Biochemist: The target is an archaeal DUF424 domain-containing protein: MSWFFIKLHTSPNGVVLAVCDAELLGKTIEAEDGLKLEVSEKFYGGEKVDEEELIRLLSEASFSNLLGEKAVKIAIDNGFAHPNSVISFGGVPHLIIMHL

The starting binder is a nanobody, numbered sequentially along its chain: QVQLAESGGGLVQAGGSLRLSCAASGRDFITYVMGWFRQAPGKERDFVAGIQVFPESTYYADSVKGRFTITRDNYKNTLYLQMDSLKPEDTAVYYCKGYIFNISTQKWEYVWGQGTLVTVSS

A model of the two together, with the target as the first chain:
Amino acid sequence: MSWFFIKLHTSPNGVVLAVCDAELLGKTIEAEDGLKLEVSEKFYGGEKVDEEELIRLLSEASFSNLLGEKAVKIAIDNGFAHPNSVISFGGVPHLIIMHL
Amino acid sequence: QVQLAESGGGLVQAGGSLRLSCAASGRDFITYVMGWFRQAPGKERDFVAGIQVFPESTYYADSVKGRFTITRDNYKNTLYLQMDSLKPEDTAVYYCKGYIFNISTQKWEYVWGQGTLVTVSS
Repeated sequence: MSWFFIKLHTSPNGVVLAVCDAELLGKTIEAEDGLKLEVSEKFYGGEKVDEEELIRLLSEASFSNLLGEKAVKIAIDNGFAHPNSVISFGGVPHLIIMHL
Repeated sequence: QVQLAESGGGLVQAGGSLRLSCAASGRDFITYVMGWFRQAPGKERDFVAGIQVFPESTYYADSVKGRFTITRDNYKNTLYLQMDSLKPEDTAVYYCKGYIFNISTQKWEYVWGQGTLVTVSS
């Protein structure tokens, strides 16, 4: 059973769904070259949800930011994005999904 | 395609200051993480300073902490490195690097600039 943290960010330009694998929250991911990405509670630290709820949220979101092997796999396996859109930061998959 | 261009390098006396700029050009992109790197003659390219855009967070190599300051101008999509108390050992070609989402292609890119030379004389 996999858990995820999600947070909705509302702006004049729309709603952003931030998602990370639950185990990543609060961690700092370091790339081999020294660049860092903080899995910030301010951006990702919201509700804890399971896979079924994540899929529902992804189907409704116009802009999603997904960080983590499990969250990204779910998005790809359910057809929300193509694998070519995924990049690795410090060994952690990262994906942006936009509906234009 | 997003391109990064460094400027502001030059010759400066030890103890002096210099400000480097890294301008991001191209259309419709989101910057997530950027950083400065440097390569001294005969050495590997080393990390100098980095910035995460949201929430904003900066971090530095130990050798430059307290002397260098990384900042970013959101309006200009420009990254800066303020270098104070410069030492001859800071002599290097300075490169910027970006971890950028290109909205037009909907793809992530790791982008390097071409470099700008900083020479610190004693």

Where does it sit?

Structural biologist: Mostly on the target's strands, around Leu35 to Glu38, Ile87 to Phe89 and His94 to Met98. The binder uses its CDR loops and some framework. Every structure and outcome here is a computed prediction, with no laboratory measurement behind it.

Biochemist: The first trial is Q52R/Y59E/Y99L. In CDR2, Gln52 hydrogen-bonds to the backbone of target Glu38, and Tyr59 to that of target Lys36. In CDR3, Tyr99 meets target Ile87, Phe89 and His94.

Structural biologist: Predicted binding is far weaker, with no reliable pose. Lost hydrogen bonds and aromatic packing could both contribute.

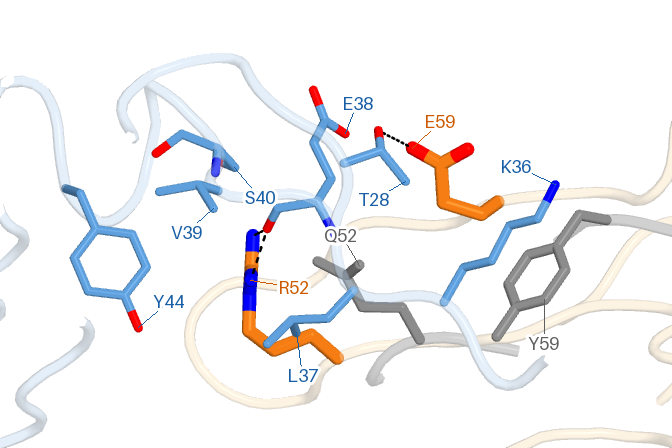
Q52R and Y59E near target Lys36, Leu37 and Glu38, with old side chains gray, new ones orange and target residues blue. Here and below, any dashes link polar atoms that lie close in one sampled model; the text counts only contacts that most of the models share.

Biochemist: Y99F/F101M/Y110L stays within CDR3. Tyr99 hydrogen-bonds to target His94, Phe101 covers target Ile96 and Met98, and Tyr110 lies on target Ile87 and Phe89, bonding to the Ser88 backbone.

Structural biologist: A large predicted loss, and the binder cannot be placed confidently. Hydrophobicity alone may not replace those rings and hydroxyls.

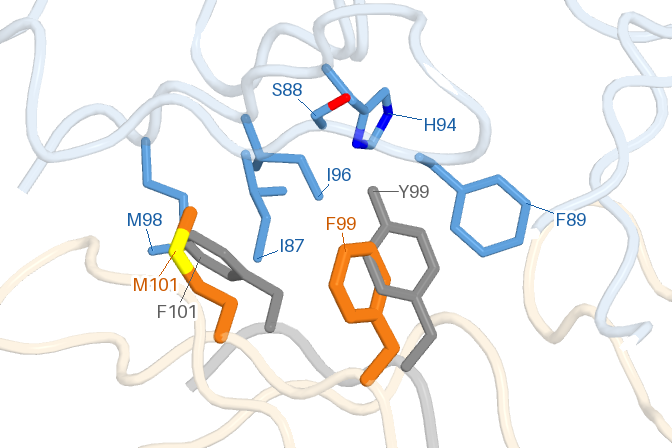
Y99F and F101M beside target Ile87, Phe89, His94, Ile96 and Met98.

Biochemist: What about V33M in CDR1, where valine rests on target Leu35?

Structural biologist: Predicted binding is weaker. Methionine also reaches target Leu37 and Phe89, but binder Trp108 loses its hydrogen bond to the target His94 backbone. The longer chain may push its neighbors out of position.

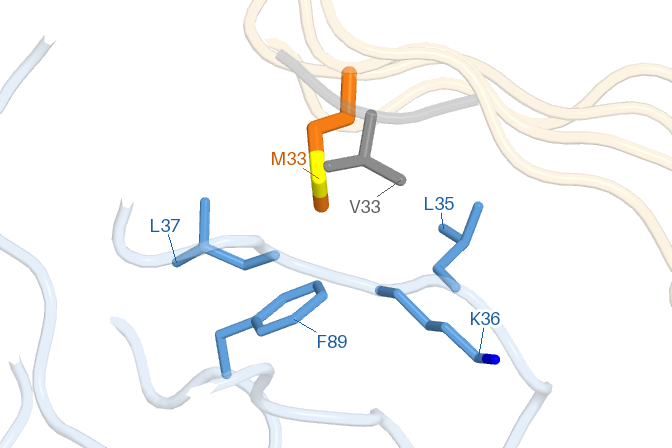
V33M with target Leu35, Leu37 and Phe89.

Biochemist: Next is G35V/Y59T. Gly35 in CDR1 grazes target Leu35, while Tyr59 lies along target Leu35 and Lys36.

Structural biologist: The modelled interface deteriorates sharply, leaving no dependable pose. Valine might crowd the site, or threonine might fall short of the strand.

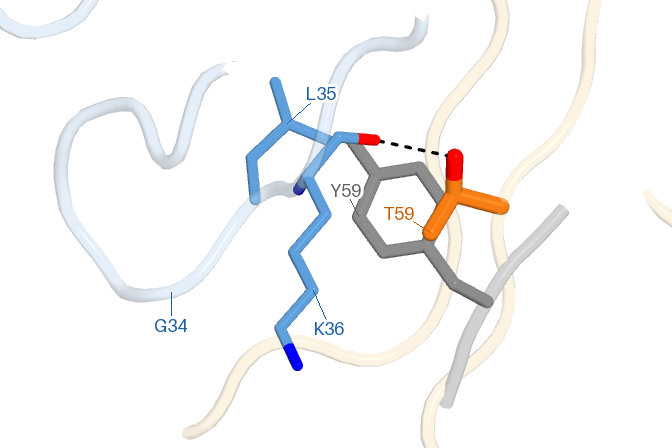
Y59T beside target Gly34, Leu35 and Lys36.

Biochemist: And Y32I? That CDR1 tyrosine leans on target His94.

Structural biologist: It is predicted to strengthen binding greatly and becomes the parent sequence. Isoleucine only brushes target Leu37, and binder Phe101 loses contact with target Met98, so the contacts don't explain the gain.

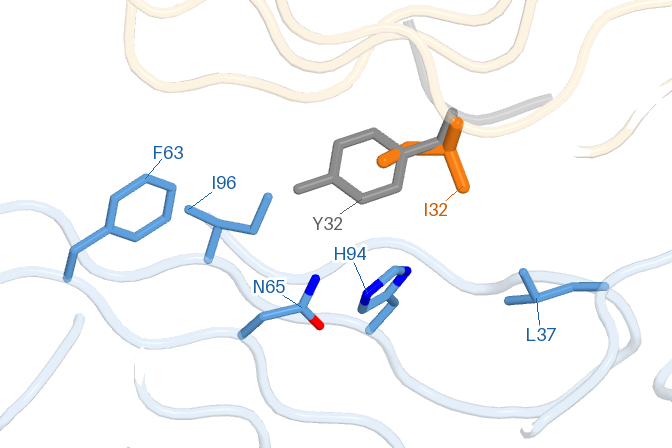
Y32I near target Leu37, His94 and Ile96.

Biochemist: Then S57I/W108F. Ser57 in CDR2 skims target Glu38. Trp108 in CDR3 covers target Ile87, His94 and Ile96, with that backbone hydrogen bond.

Structural biologist: The modelled interface improves, and both mutations join the parent sequence. Ile57 packs against target Glu38, while Phe108 gives up the hydrogen bond but adds target Leu95. Closer nonpolar packing at either position could be responsible.

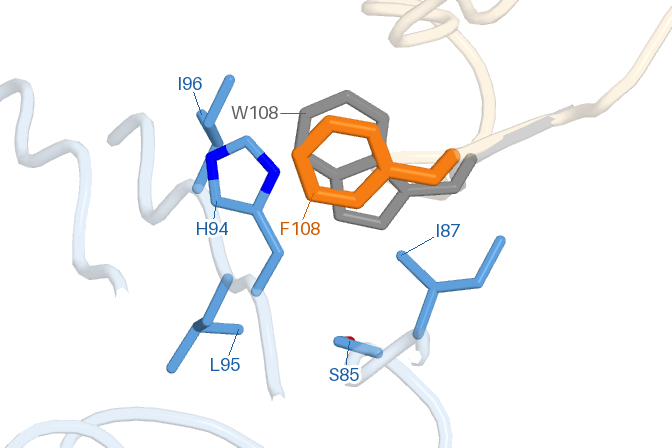
W108F against target Ile87, His94, Leu95 and Ile96.

Biochemist: I30N/F108Y changes Ile30 in CDR1, which touches target Phe63, and the ring lying on target Ile87 and His94 to Ile96.

Structural biologist: Predicted binding is much weaker. Tyr108 hydrogen-bonds to target Asn65 and His94, but Asn30 makes no lasting contact, and binder Phe54, Pro55 and Ile103 lose packing. Polar groups may suit these greasy spots poorly.

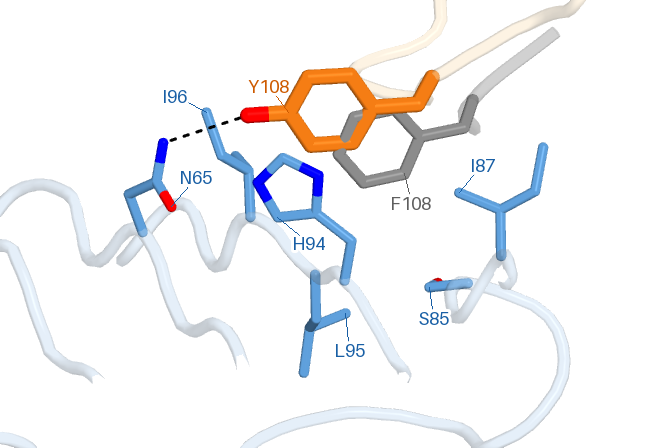
F108Y near target Asn65, Ile87, His94 and Ile96.

Biochemist: I32Y restores tyrosine where isoleucine now lightly touches target Leu37, His94 and Ile96.

Structural biologist: Predicted binding is essentially unchanged, so Ile32 stays. Tyrosine merely grazes target Phe63, Asn65 and Ile96. Isoleucine's earlier advantage may depend on its surroundings, perhaps the bulky Trp108 present then.

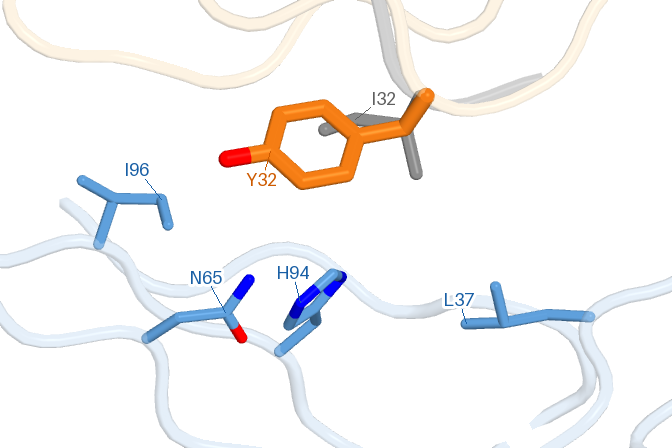
I32Y near target Leu37, Asn65, His94 and Ile96.

Biochemist: How about V33L/F108Y, altering the valine on target Leu35 and the ring beside target His94?

Structural biologist: The predicted loss is large. Leu33 trades target Leu35 for Lys36, Leu37 and Phe89. Tyr108 hydrogen-bonds to target His94, while binder Tyr99 stops packing there. Either substitution could be crowding the interface.

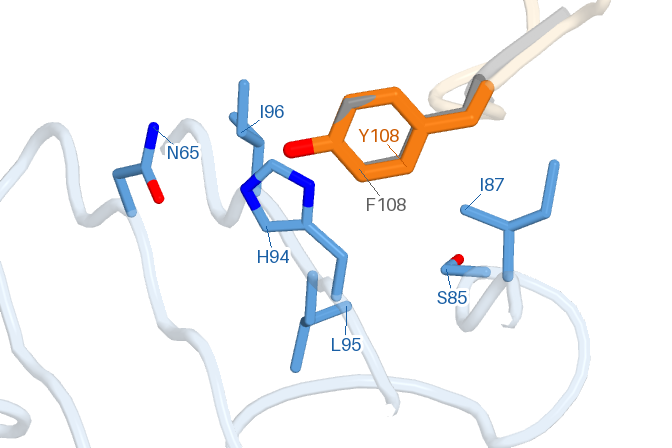
F108Y with target Ile87, His94, Leu95 and Ile96.

Biochemist: K107R is in CDR3, where lysine hardly reaches target Asn84.

Structural biologist: Predicted binding holds level, and the parent sequence keeps lysine. Arginine hydrogen-bonds to the target Asn84 backbone, but at the rim such a bond probably does little more than replace one to water.

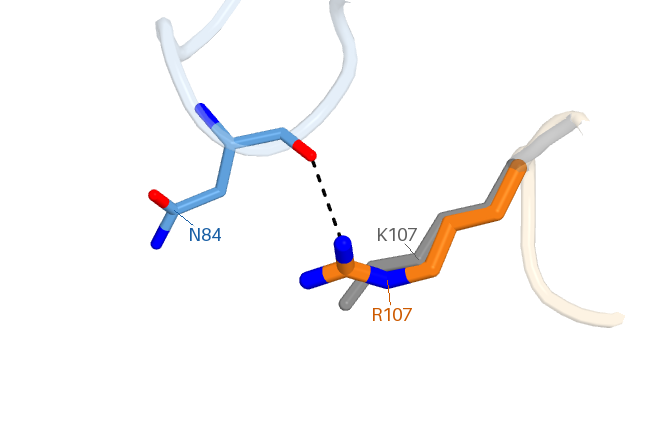
K107R beside target Asn84.

Biochemist: What of Q52K? The glutamine packs against target Leu37 and Glu38 and bonds to the latter's backbone.

Structural biologist: It is predicted to weaken binding severely. Lysine keeps the packing but loses the hydrogen bond, and binder Tyr59 loses its own to target Lys36. A positive charge near glutamate looks attractive, yet this spot seems to need an amide matched to the backbone.

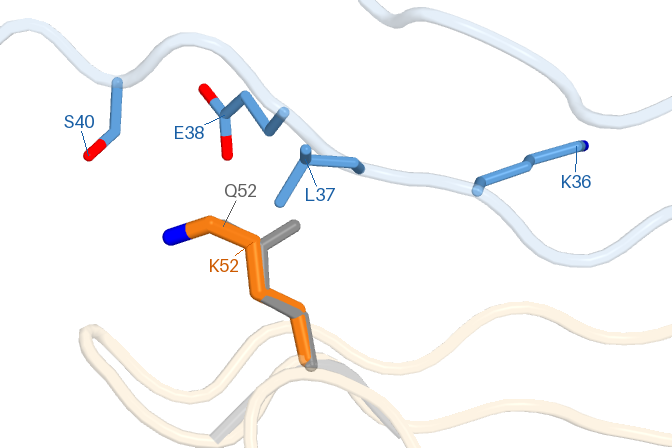
Q52K near target Lys36, Leu37 and Glu38.

Biochemist: Q52F/I57S changes that glutamine and the isoleucine, both touching target Glu38.

Structural biologist: Predicted binding is far weaker, and no convincing complex emerges. Phenylalanine cannot supply the amide's hydrogen bond, a plausible cause, though position 57 changes too.

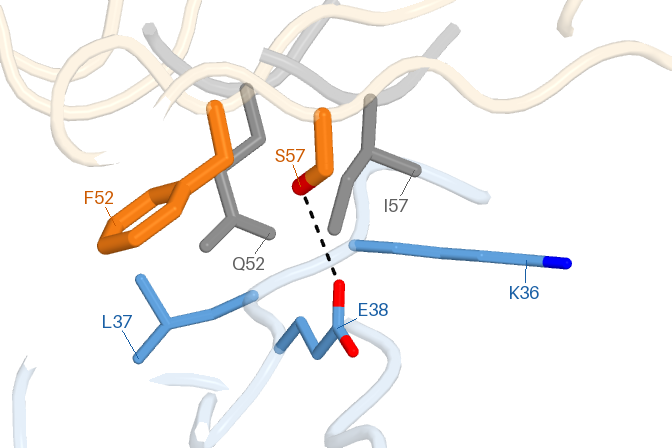
Q52F and I57S by target Lys36, Leu37 and Glu38.

Biochemist: Now K97R in CDR3. Lysine forms a salt bridge with target Asp33 and touches target Leu35.

Structural biologist: There is no appreciable predicted change, so lysine remains. Arginine keeps the salt bridge without the leucine contact, suggesting that either positive side chain serves.

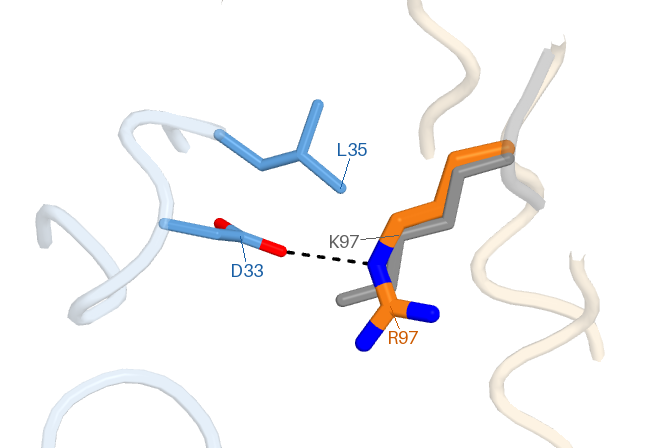
K97R with target Asp33 and Leu35.

Biochemist: And Y59L, replacing the tyrosine that spans target Leu35 and Lys36 and bonds to the backbone?

Structural biologist: The modelled interface deteriorates. Leucine still touches target Lys36, but the hydrogen bond and the Leu35 packing disappear. The strand probably favors both the ring and its hydroxyl.

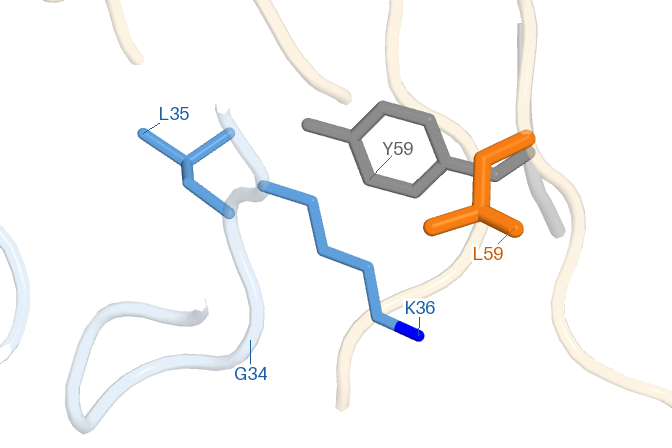
Y59L alongside target Gly34, Leu35 and Lys36.

Biochemist: What does F108Y do alone, where phenylalanine covers target Ile87, His94, Leu95 and Ile96?

Structural biologist: It brings a large predicted loss. Tyrosine retains that packing and hydrogen-bonds to target His94, while binder Pro55 slips off target Lys42. The hydroxyl may cost more to bury than its bond repays. This mutation could also account for both earlier losses containing it, leaving I30N and V33L unresolved.

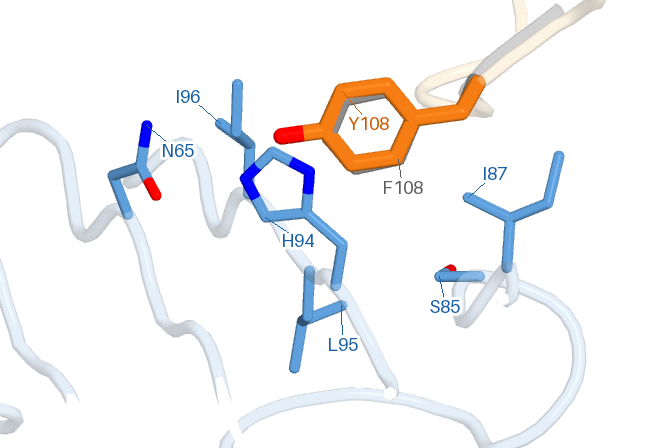
F108Y among target Asn65, Ile87, His94, Leu95 and Ile96.

Biochemist: Consider V33P/Y110N. Val33 contacts target Leu35, and Tyr110 meets target Ile87, Ser88 and Phe89.

Structural biologist: Predicted binding is much weaker. Proline keeps target Leu35 and adds Phe89, but Asn110 scarcely reaches target Ile87, and binder Tyr59 loses its backbone bond. The missing ring or a distorted CDR1 could be responsible.

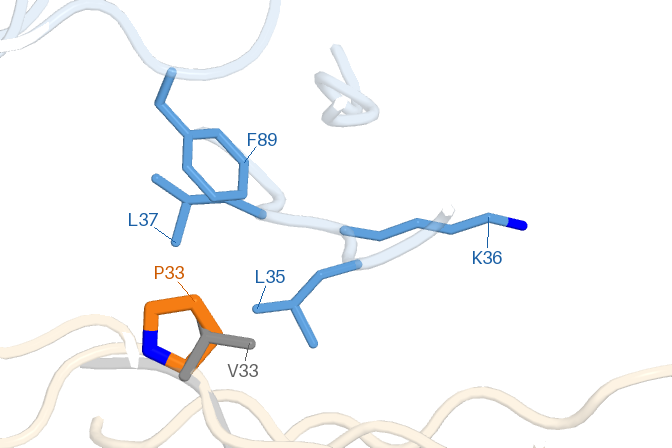
V33P near target Leu35, Leu37 and Phe89.

Biochemist: Then I57S/N102D/F108L. Ile57 lies against target Glu38, Asn102 in CDR3 has no persistent contact, and Phe108 occupies the patch around target Ile96.

Structural biologist: This is a predicted gain, and all three enter the parent sequence. Ser57 only skims target Glu38, Asp102 remains free of steady contacts, and Leu108 keeps phenylalanine's partners. The patch apparently needs no aromatic ring, but no single mutation can take the credit.

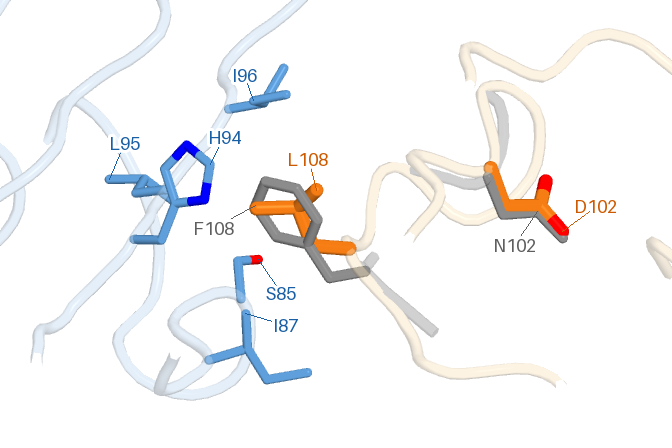
F108L and N102D with target Ile87, His94, Leu95 and Ile96.

Biochemist: And I32Y/L108F? Ile32 brushes target Leu37 and Ile96, and Leu108 sits on that same patch.

Structural biologist: Predicted binding is weaker, so the parent sequence stands. Tyr32 grazes target Asn65 and Ile96, Phe108 misses target Leu95, and binder Phe101 loses target Met98. Two rings may fit less comfortably here than two smaller aliphatic chains.

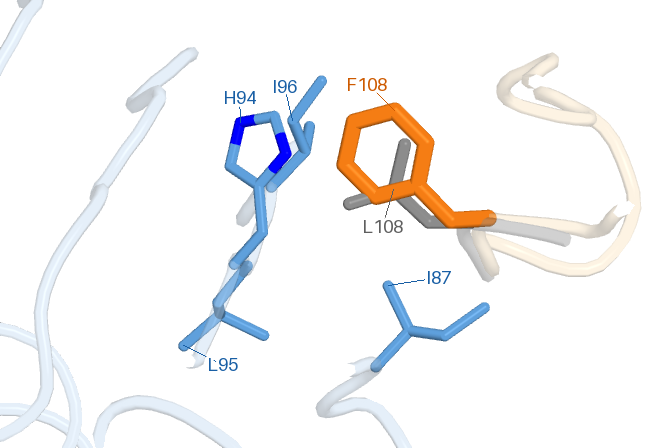
L108F against target Ile87, His94, Leu95 and Ile96.

Biochemist: Which design comes out best?

Structural biologist: The one carrying Y32I/N102D/W108L, with a confidently modelled interface and far stronger predicted binding than the start: QVQLAESGGGLVQAGGSLRLSCAASGRDFITIVMGWFRQAPGKERDFVAGIQVFPESTYYADSVKGRFTITRDNYKNTLYLQMDSLKPEDTAVYYCKGYIFDISTQKLEYVWGQGTLVTVSS

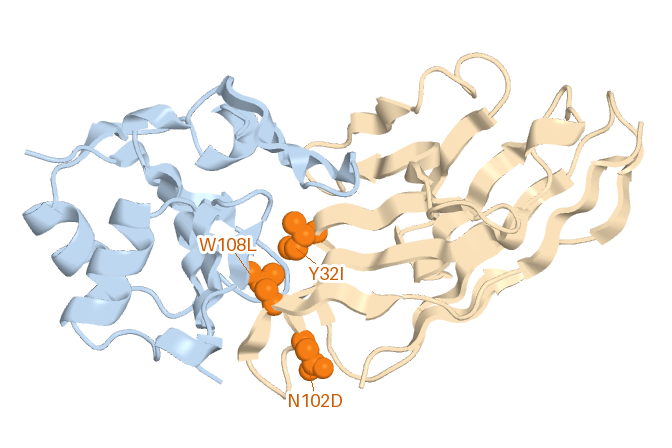
The whole final complex, target pale blue and binder pale orange, with side chains that differ from the start as orange spheres.

Biochemist: So what does this target want?

Structural biologist: Along the target's Leu35 to Glu38 strand, the predictions favor binder Gln52 and Tyr59 hydrogen-bonding to the backbone, with a compact Val33 on target Leu35. Lysine or arginine at binder position 97 pairs with target Asp33.

On the target's hydrophobic surface from Ile87 to Met98, they favor a modest nonpolar side chain such as leucine at binder position 108, with isoleucine nearby at 32. Binder Tyr99, Phe101 and Tyr110 also cover that surface and look worth keeping, although they are only changed in combinations.

The predictions argue against tyrosine at 108, methionine at 33, and replacing Gln52 or Tyr59 with side chains that drop their backbone bonds. An extra contact or hydrogen bond is not enough when the surrounding fit suffers.